The starting design is a 79-residue minibinder modelled against a DUF2218 domain-containing protein from Moraxella cuniculi.

Target sequence: MSQAVITTTDGLRIAKRLTNHWQHKFQISSLGDTGFVVHFPSAEVVLLPSADALQVEIRPVEGGSEPMDLAKLQSVVASHIDRMAGEVFDYQWHDA

Starting design: QTYFKDIPLENATKATFEAALKKADSDLEDIKVEEKKGNLYATAKDKKDPNIYFYAFYDSDDKRIVGFWYSASEADDFI

Here is the predicted structure of the unmutated complex.
């Protein structure tokens, strides 16, 4: 599992844009009132917006058929968040 | 690398989506707009560079087309 927290007041808008983008290819689940889970074949990406942050978690799929490439997923998630936000964030990934 | 367009569009249909993209960037060619799960999506090619692709979707909350460029080497399952 890996996670990062970026500082932004646009977290919900970014999460909605990400899910609107990815829903054509992947299943999207709601998590509480404002959170989302994007279901990739090898991982789940959890998006948890708050008033001043967006928390992002990358979790391996339990019993998944594909190994998780964490470095690739971190790169994909970061580049897509930046695209949806229109700015470049500093991602301090904490791996567990 | 962040390359994107953020284009206002109040009344999104396949036709208005395509027209807005053509107006915003005359270098887009082979624009294809698709409706899936109640959302509008577009793909296109860049006239000047055959290794560059464009992808967009409609953000109905913000009333905007959100689009970005990507290279052939970035084209994978996550676009």
């Amino acid at each position: 599992m890996s996670q990062a927290v970026i500082t932004t007041t646009d977290g919900l808008r970014i999460a909605k844009r990400l899910t609107n983008h990815w829903q054509h290819k992947f299943q999207i689940s709601s998590l509480g009132d404002t959170g989302f889970v994007v279901h990739f074949p090898s991982a789940e990406v959890v998006l948890l917006p708050s008033a001043d942050a967006l928390q992002v978690e990358i979790r391996p799929v339990e019993g998944g058929s594909e190994p998780m490439d964490l470095a690739k997923l971190q790169s994909v998630v970061a580049s897509h968040i930046d695209r949806m936000a229109g700015e470049v964030f500093d991602y301090q990934w904490h791996d567990a | 690398q962040t390359y994107f367009k953020d284009i206002p569009l109040e009344n999104a249909t396949k036709a208005t989506f395509e027209a807005a993209l053509k107006k915003a960037d005359s270098d887009l060619e082979d624009i294809k707009v698709e409706e899936k799960k109640g959302n509008l999506y577009a793909t296109a090619k860049d006239k000047k560079d055959p290794n560059i692709y464009f992808y967009a979707f409609y953000d109905s909350d913000d009333k905007r087309i959100v689009g970005f460029w990507y290279s052939a080497s970035e084209a994978d399952d996550f676009i």

The binder lays its sheet across the target's helices. Binder F57 and F68 cover the target's H21 and M84, while binder Y41 and Y55 meet its H24. The binder's D6, D59, D61 and D62 face the target's basic R13, K16 and R17, and binder E74 pairs with target R83. Near the binder's C-terminus, F78 sits in a pocket lined by the target's F26, F40, K72, L73 and V76.

All structures here are models, and every verdict on binding is a prediction computed from them, not a measurement. Substitutions are always in the binder, and each variant is built on and compared with the baseline, the best design so far.

## Sheet and tail

What happens when K36V, Y55T and F78Y are made together? Predicted binding is greatly improved, and this variant becomes the baseline. V36 packs against the target's H24, which K36 only grazed. T55 gives up the tyrosine's hydrogen bond to that histidine, and Y78 keeps the phenylalanine's pocket contacts. A compact nonpolar group may suit the histidine ring, but no single substitution can take the credit.

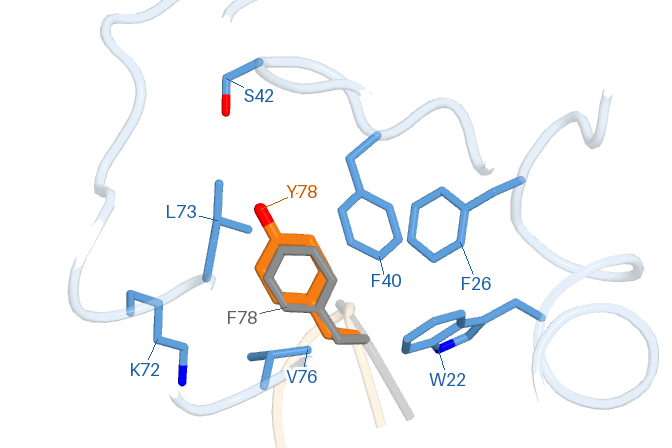
F78Y among the target's W22, F26, F40, K72, L73 and V76, with the old side chain gray, the new one orange and target residues blue. Each close-up shows one of several predicted models, with close polar atoms joined by dashes; some don't hold up in repeat predictions, and the text doesn't count them.

## Positions 57 and 59

How does F57D with D59K fare? It is predicted to be severely deleterious, and no reliable pose emerges. F57 covered the target's R17, N20, H21 and M84, and D59 paired with R17. Losing a central ring and placing a positive charge beside arginine could each be costly.

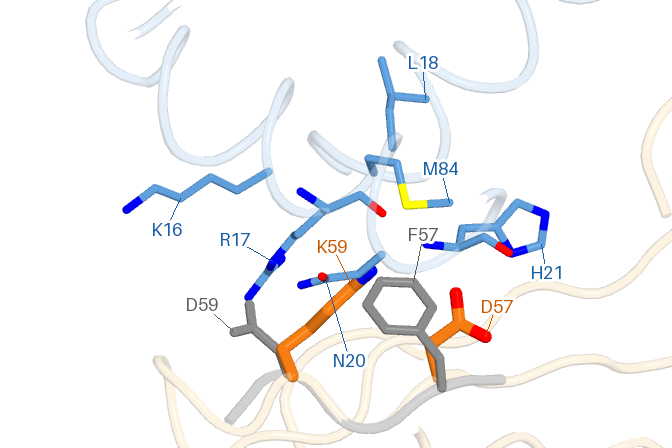
F57D and D59K overlaid on the baseline pose, near the target's R17, N20, H21 and M84.

## A longer acid at 59

What does D59E do alone? Predicted binding is much weaker. E59 forms salt bridges with both R13 and R17 of the target, but the pose shifts, and binder D6, V36 and K37 lose their contacts with target R17, H24 and Q23, respectively. The extra methylene apparently reaches a new partner at the expense of the wider fit.

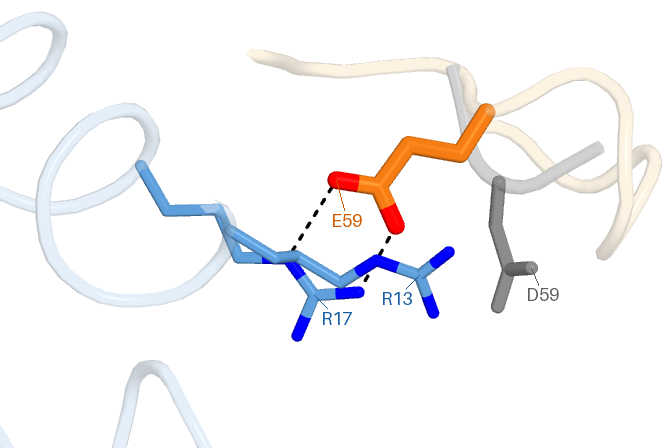
D59E beside the target's R13 and R17, with the old binder superposed on the new pose.

## Strand 5 and its loop

What follows from V66L, F68W and E74K? The variant scores far below the baseline. L66 and W68 touch the same target residues as their predecessors, but K74 loses the salt bridge to target R83, and binder D59 and D61 lose theirs too. Charge reversal is a plausible cause, though the added bulk may contribute.

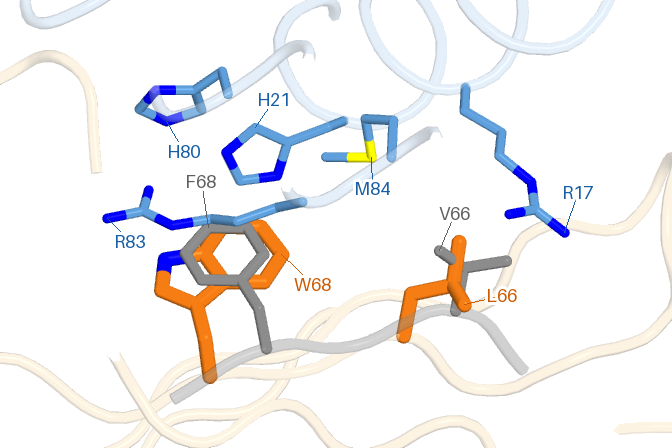
F68W and V66L against the target's R17, H21, H80, R83 and M84.

## Two serines

Do D6S and N39S change the prediction? Predicted binding is essentially unchanged, so the baseline stays. S6 drops the salt bridge to target R17, while S39 gains a hydrogen bond to target Q23. These effects may cancel, or both may be small.

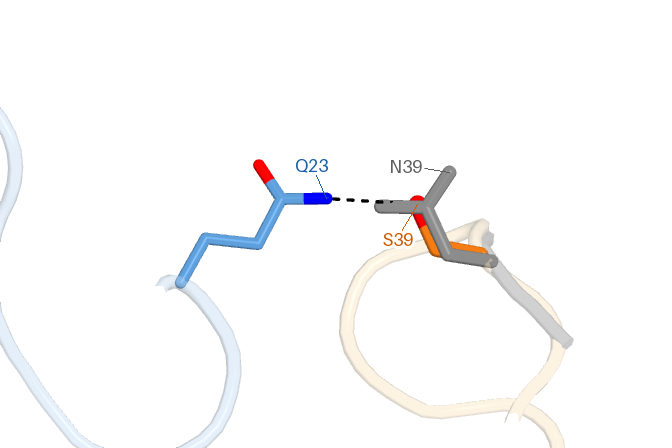
N39S next to the target's Q23.

## Two tyrosines

What is the effect of D62Y with I79Y? Predicted binding is sharply reduced, and the model cannot place the binder with confidence. D62 paired with target R17, and the backbone of I79 hydrogen-bonded to target H21 and H80. Tyrosine retains those backbone groups, so any harm at 79 would presumably come from fitting its ring.

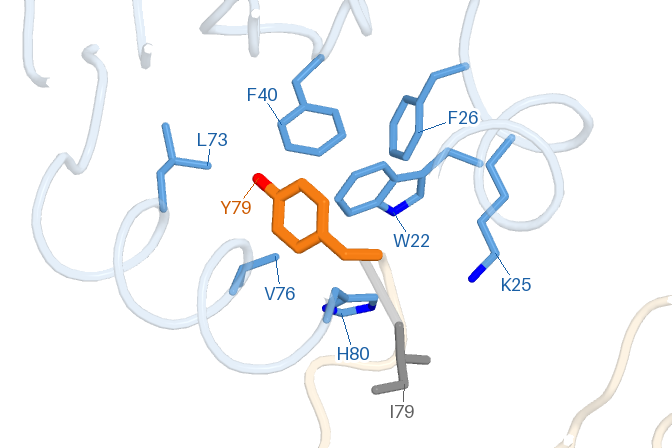
I79Y with the target's W22, K25, F26, F40, L73, V76 and H80.

## Positions 68 and 78

How do F68G and Y78L perform together? They are predicted to bind far worse, with no dependable pose. Glycine removes the ring that lay on the target's H21, R83 and M84, and tends to destabilize strands. Leucine also alters the fill of the target's pocket, and the two effects cannot be separated.

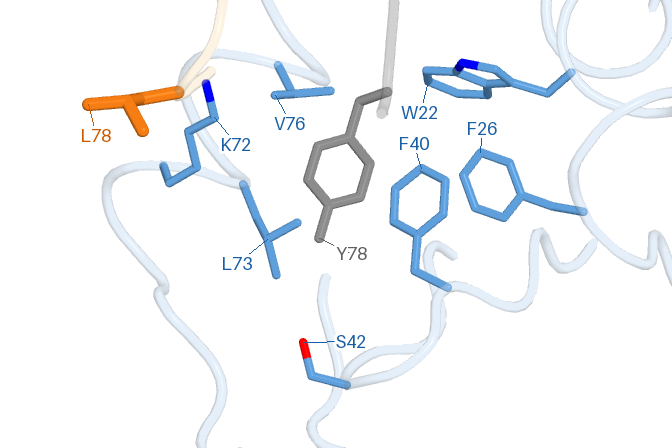
Y78L overlaid on the baseline pose, among the target's W22, F26, F40, K72, L73 and V76.

## A longer acid at 6

What does D6E do alone? Predicted binding is improved, and E6 joins the baseline. Both acids form a salt bridge with target R17, so the contacts do not explain the gain. Glutamate may reach more comfortably, and it generally suits a strand better than aspartate does.

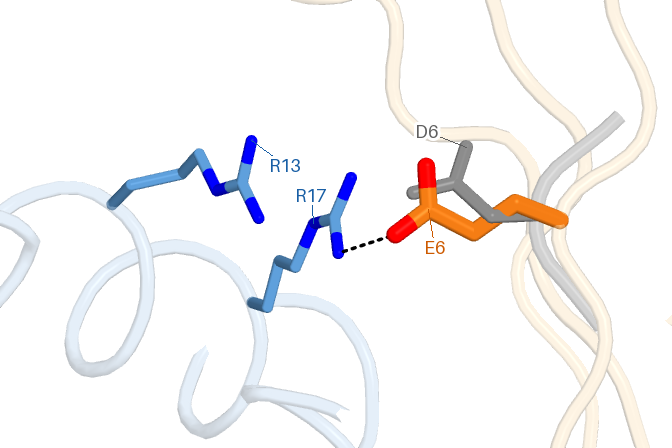
D6E beside the target's R13 and R17.

## Three nonpolar replacements

Where do Y3L, Y41F and V66I leave the design? It scores below the baseline. F41 still packs against the target but cannot make the tyrosine's hydrogen bonds to N20 and Q23 there. L3, like Y3, has no lasting contact, and I66 stays on target R17, making the missing hydroxyl the likeliest cause.

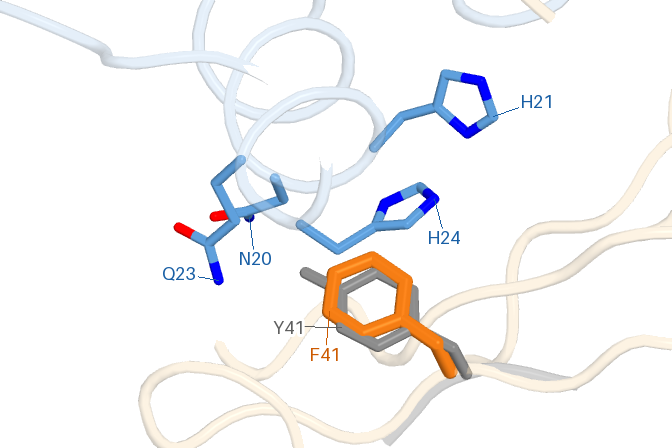
Y41F against the target's N20, H21, Q23 and H24.

## Three loop charges

What comes of K37Y, D62I and E74Q? Predicted binding is much weaker. Y37 rests on target Q23 without the lysine's hydrogen bond to its backbone. I62 and Q74 give up salt bridges to the target's R13, R17 and R83. Removing several polar links at once probably outweighs the new packing.

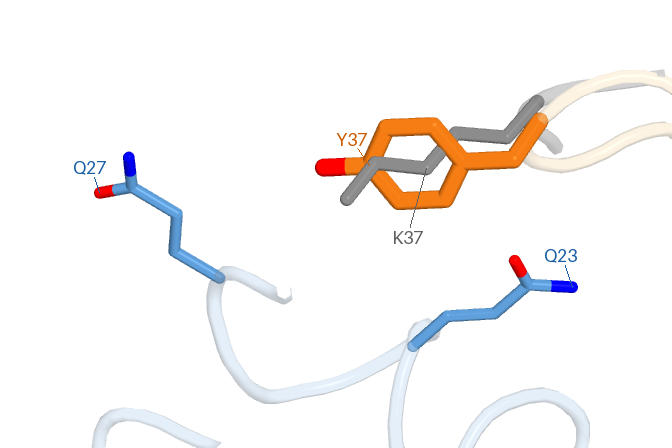
K37Y near the target's Q23 and Q27, with the old binder superposed on the new pose.

## Both ends of the chain

How does F4A with Y78M compare? The pair is predicted to be beneficial and is carried forward. A4 and binder T2 now make backbone-to-backbone hydrogen bonds with target R83, and binder Y3 settles on target G86 and E87. Flexible M78 keeps the pocket packing, though it loses a backbone bond to target H80. Alanine seems to let the N-terminus lie closer, but neither substitution is tested alone.

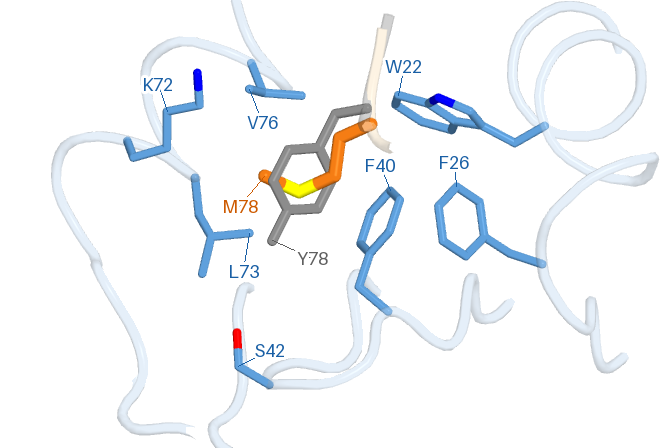
Y78M among the target's W22, F26, F40, K72, L73 and V76.

## Positions 66, 68 and 79

What do V66L, F68R and I79V produce? The variant scores far below the baseline and has no trustworthy pose. V66 made little contact, and I79 bonded through its backbone, whereas F68 packed on the target's H21, H80, R83 and M84. Replacing that ring with a positive charge near R83 is the most obvious suspect.

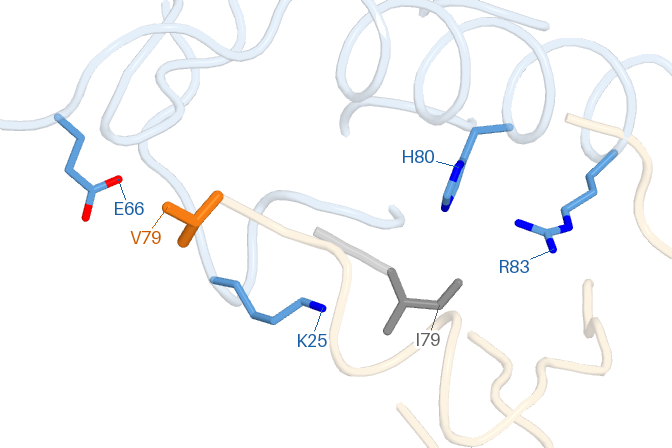
I79V overlaid on the baseline pose, near the target's K25, E66, H80 and R83.

## Positions 41, 66 and 79

What about Y41W, V66S and I79L? Predicted binding is greatly reduced, and the binder's placement is uncertain. Tryptophan is bulkier and lacks the hydroxyl that Y41 offered to the target's N20 and Q23. Serine may weaken the strand and leucine may reshape the tail, so the cause remains open.

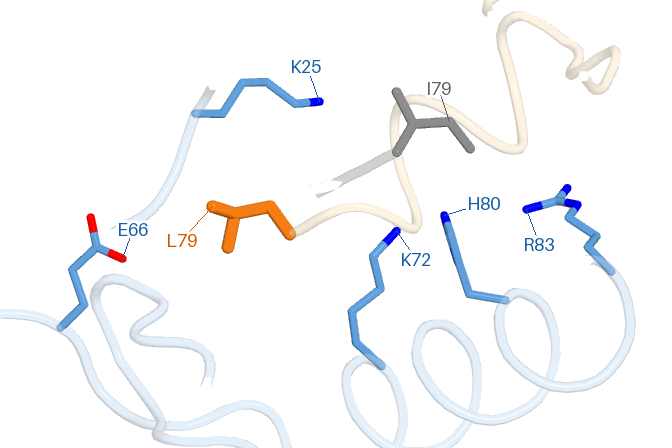
I79L overlaid on the baseline pose, near the target's K25, E66, K72, H80 and R83.

## Arginine at 39

What does N39R do alone? It is predicted to bind worse. R39 hydrogen-bonds to target N20 and packs on N20 and Q23, which asparagine only brushed. However, binder Y41 loses its bond to Q23, and binder T2 and A4 lose contacts with target R83. The long side chain appears to disturb more than it adds.

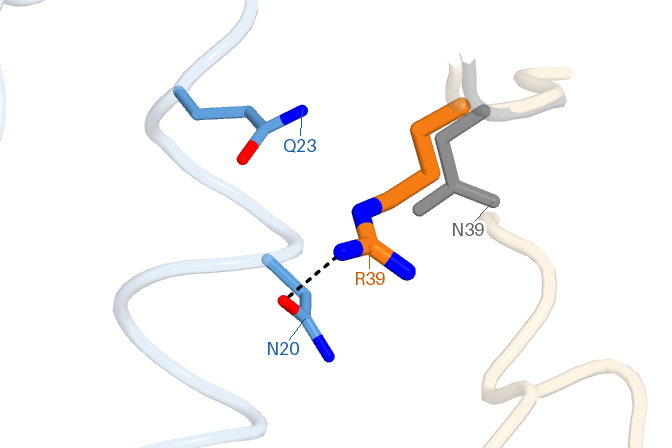
N39R beside the target's N20 and Q23.

## Position 59 and the tail

How do D59Q, M78I and I79T fare? They are predicted to be strongly deleterious, with no convincing pose. Glutamine cannot form the aspartate's salt bridge with target R17. Isoleucine branches near the backbone and may fit the target's pocket less well than methionine, while threonine makes the tail more polar. Any of these could matter.

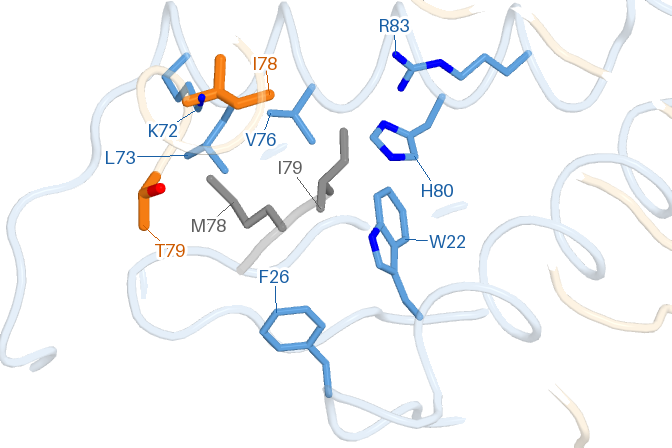
M78I and I79T overlaid on the baseline pose, near the target's W22, F26, K72, L73, V76 and H80.

## Leucine at 4

What is the effect of A4L? Predicted binding is weaker. L4 packs on the target's R83 and G86, but the backbone bonds from binder positions 2 and 4 to R83 vanish, as does the packing of binder Y3. This single substitution supports the idea that a small residue lets the backbones meet.

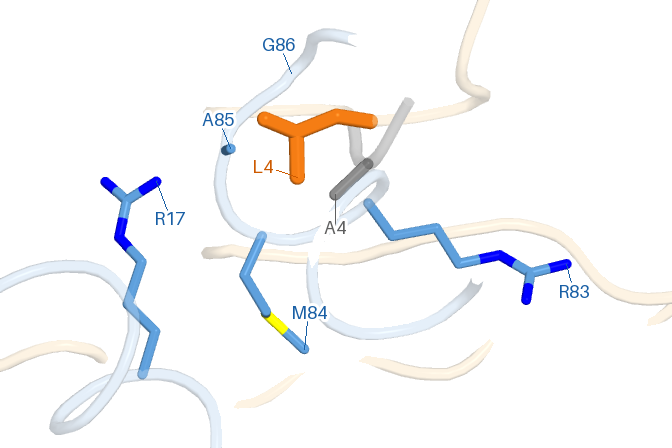
A4L near the target's R83, M84, A85 and G86.

## Positions 59 and 68

What happens with D59E and F68Q? The variant scores below the baseline. E59 keeps the salt bridge to target R17, but Q68 no longer covers target H21 and H80, and binder Y41 loses hydrogen bonds to target N20 and Q23. Since D59E alone lowered the prediction earlier, the lost ring cannot be singled out.

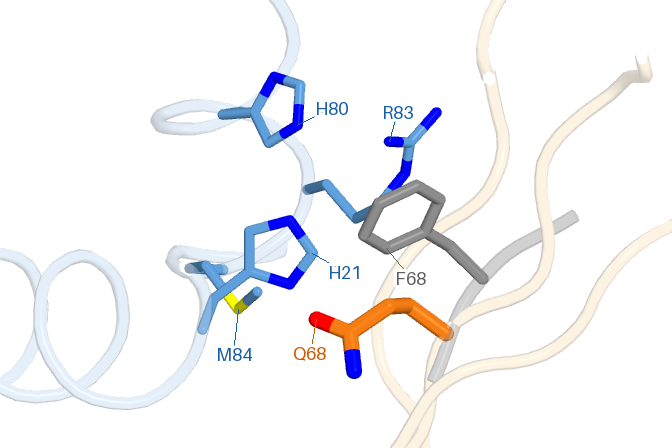
F68Q against the target's H21, H80, R83 and M84.

## The acidic loop and tail

What results from D61N, D62R and I79L? Predicted binding is far weaker, and the model finds no credible arrangement. D61 and D62 paired with the target's K16 and R17. Neutralizing one and reversing the other probably turns attraction into repulsion, although I79L may also contribute.

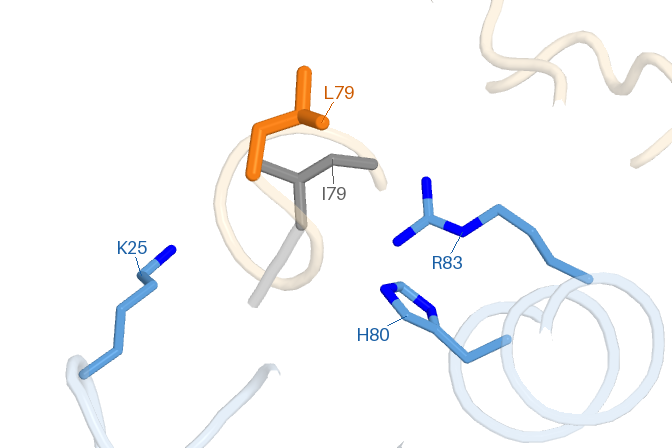
I79L overlaid on the baseline pose, near the target's K25, H80 and R83.

## Serine at 62

What does D62S do alone? It is predicted to be neutral, and the baseline keeps D62. Serine replaces the salt bridge to target R17 with a hydrogen bond. This charge therefore seems dispensable when a small polar group takes its place, perhaps because binder E6 and D59 also engage R17.

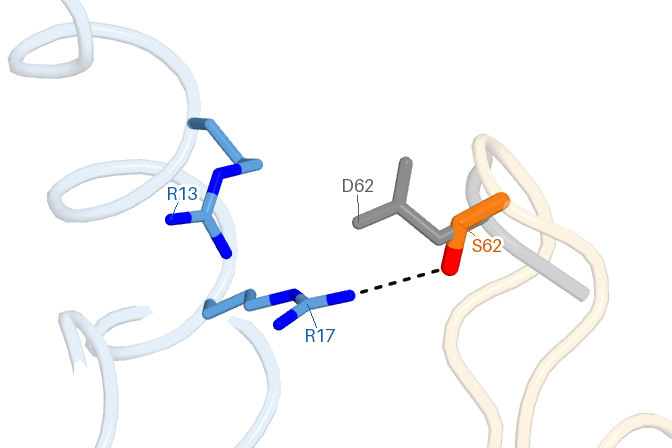
D62S beside the target's R13 and R17.

## What the predictions favor

The best design carries F4A, D6E, K36V, Y55T and F78M relative to the start. It has a confidently modelled interface and is predicted to bind far better than the starting design.

Final design: QTYAKEIPLENATKATFEAALKKADSDLEDIKVEEVKGNLYATAKDKKDPNIYFTAFYDSDDKRIVGFWYSASEADDMI

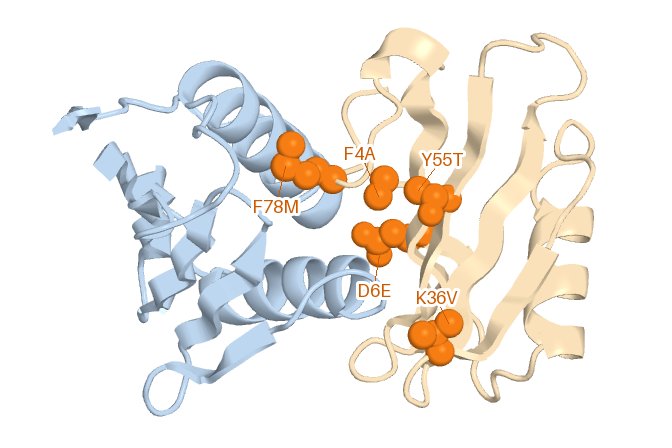
The final complex, with the target pale blue, the binder pale orange and side chains that differ from the start as orange spheres.

The predictions favor acids facing the target's K16, R17 and R83, with length mattering as well as charge: glutamate at binder position 6, but aspartate at 59. Acids at 61 and 74 complete these pairings, while 62 tolerates serine. Phenylalanines at binder positions 57 and 68 cover the target's H21 and M84, and binder Y41 supplies a hydroxyl for target N20 and Q23, with binder V36 on target H24. A small residue at binder position 4 appears to allow backbone bonding to target R83.

The target's pocket around F40, L73 and V76 accepts phenylalanine, tyrosine or methionine from binder position 78. Leucine or isoleucine there, like every replacement of binder I79, appears only in combinations with much weaker predicted binding, so these call for caution without being individually ruled out. The predictions argue against positive charges facing the target's arginines, against stripping the central aromatic rings, and against longer side chains at binder positions 4, 39 and 59, which gain a local contact while losing others.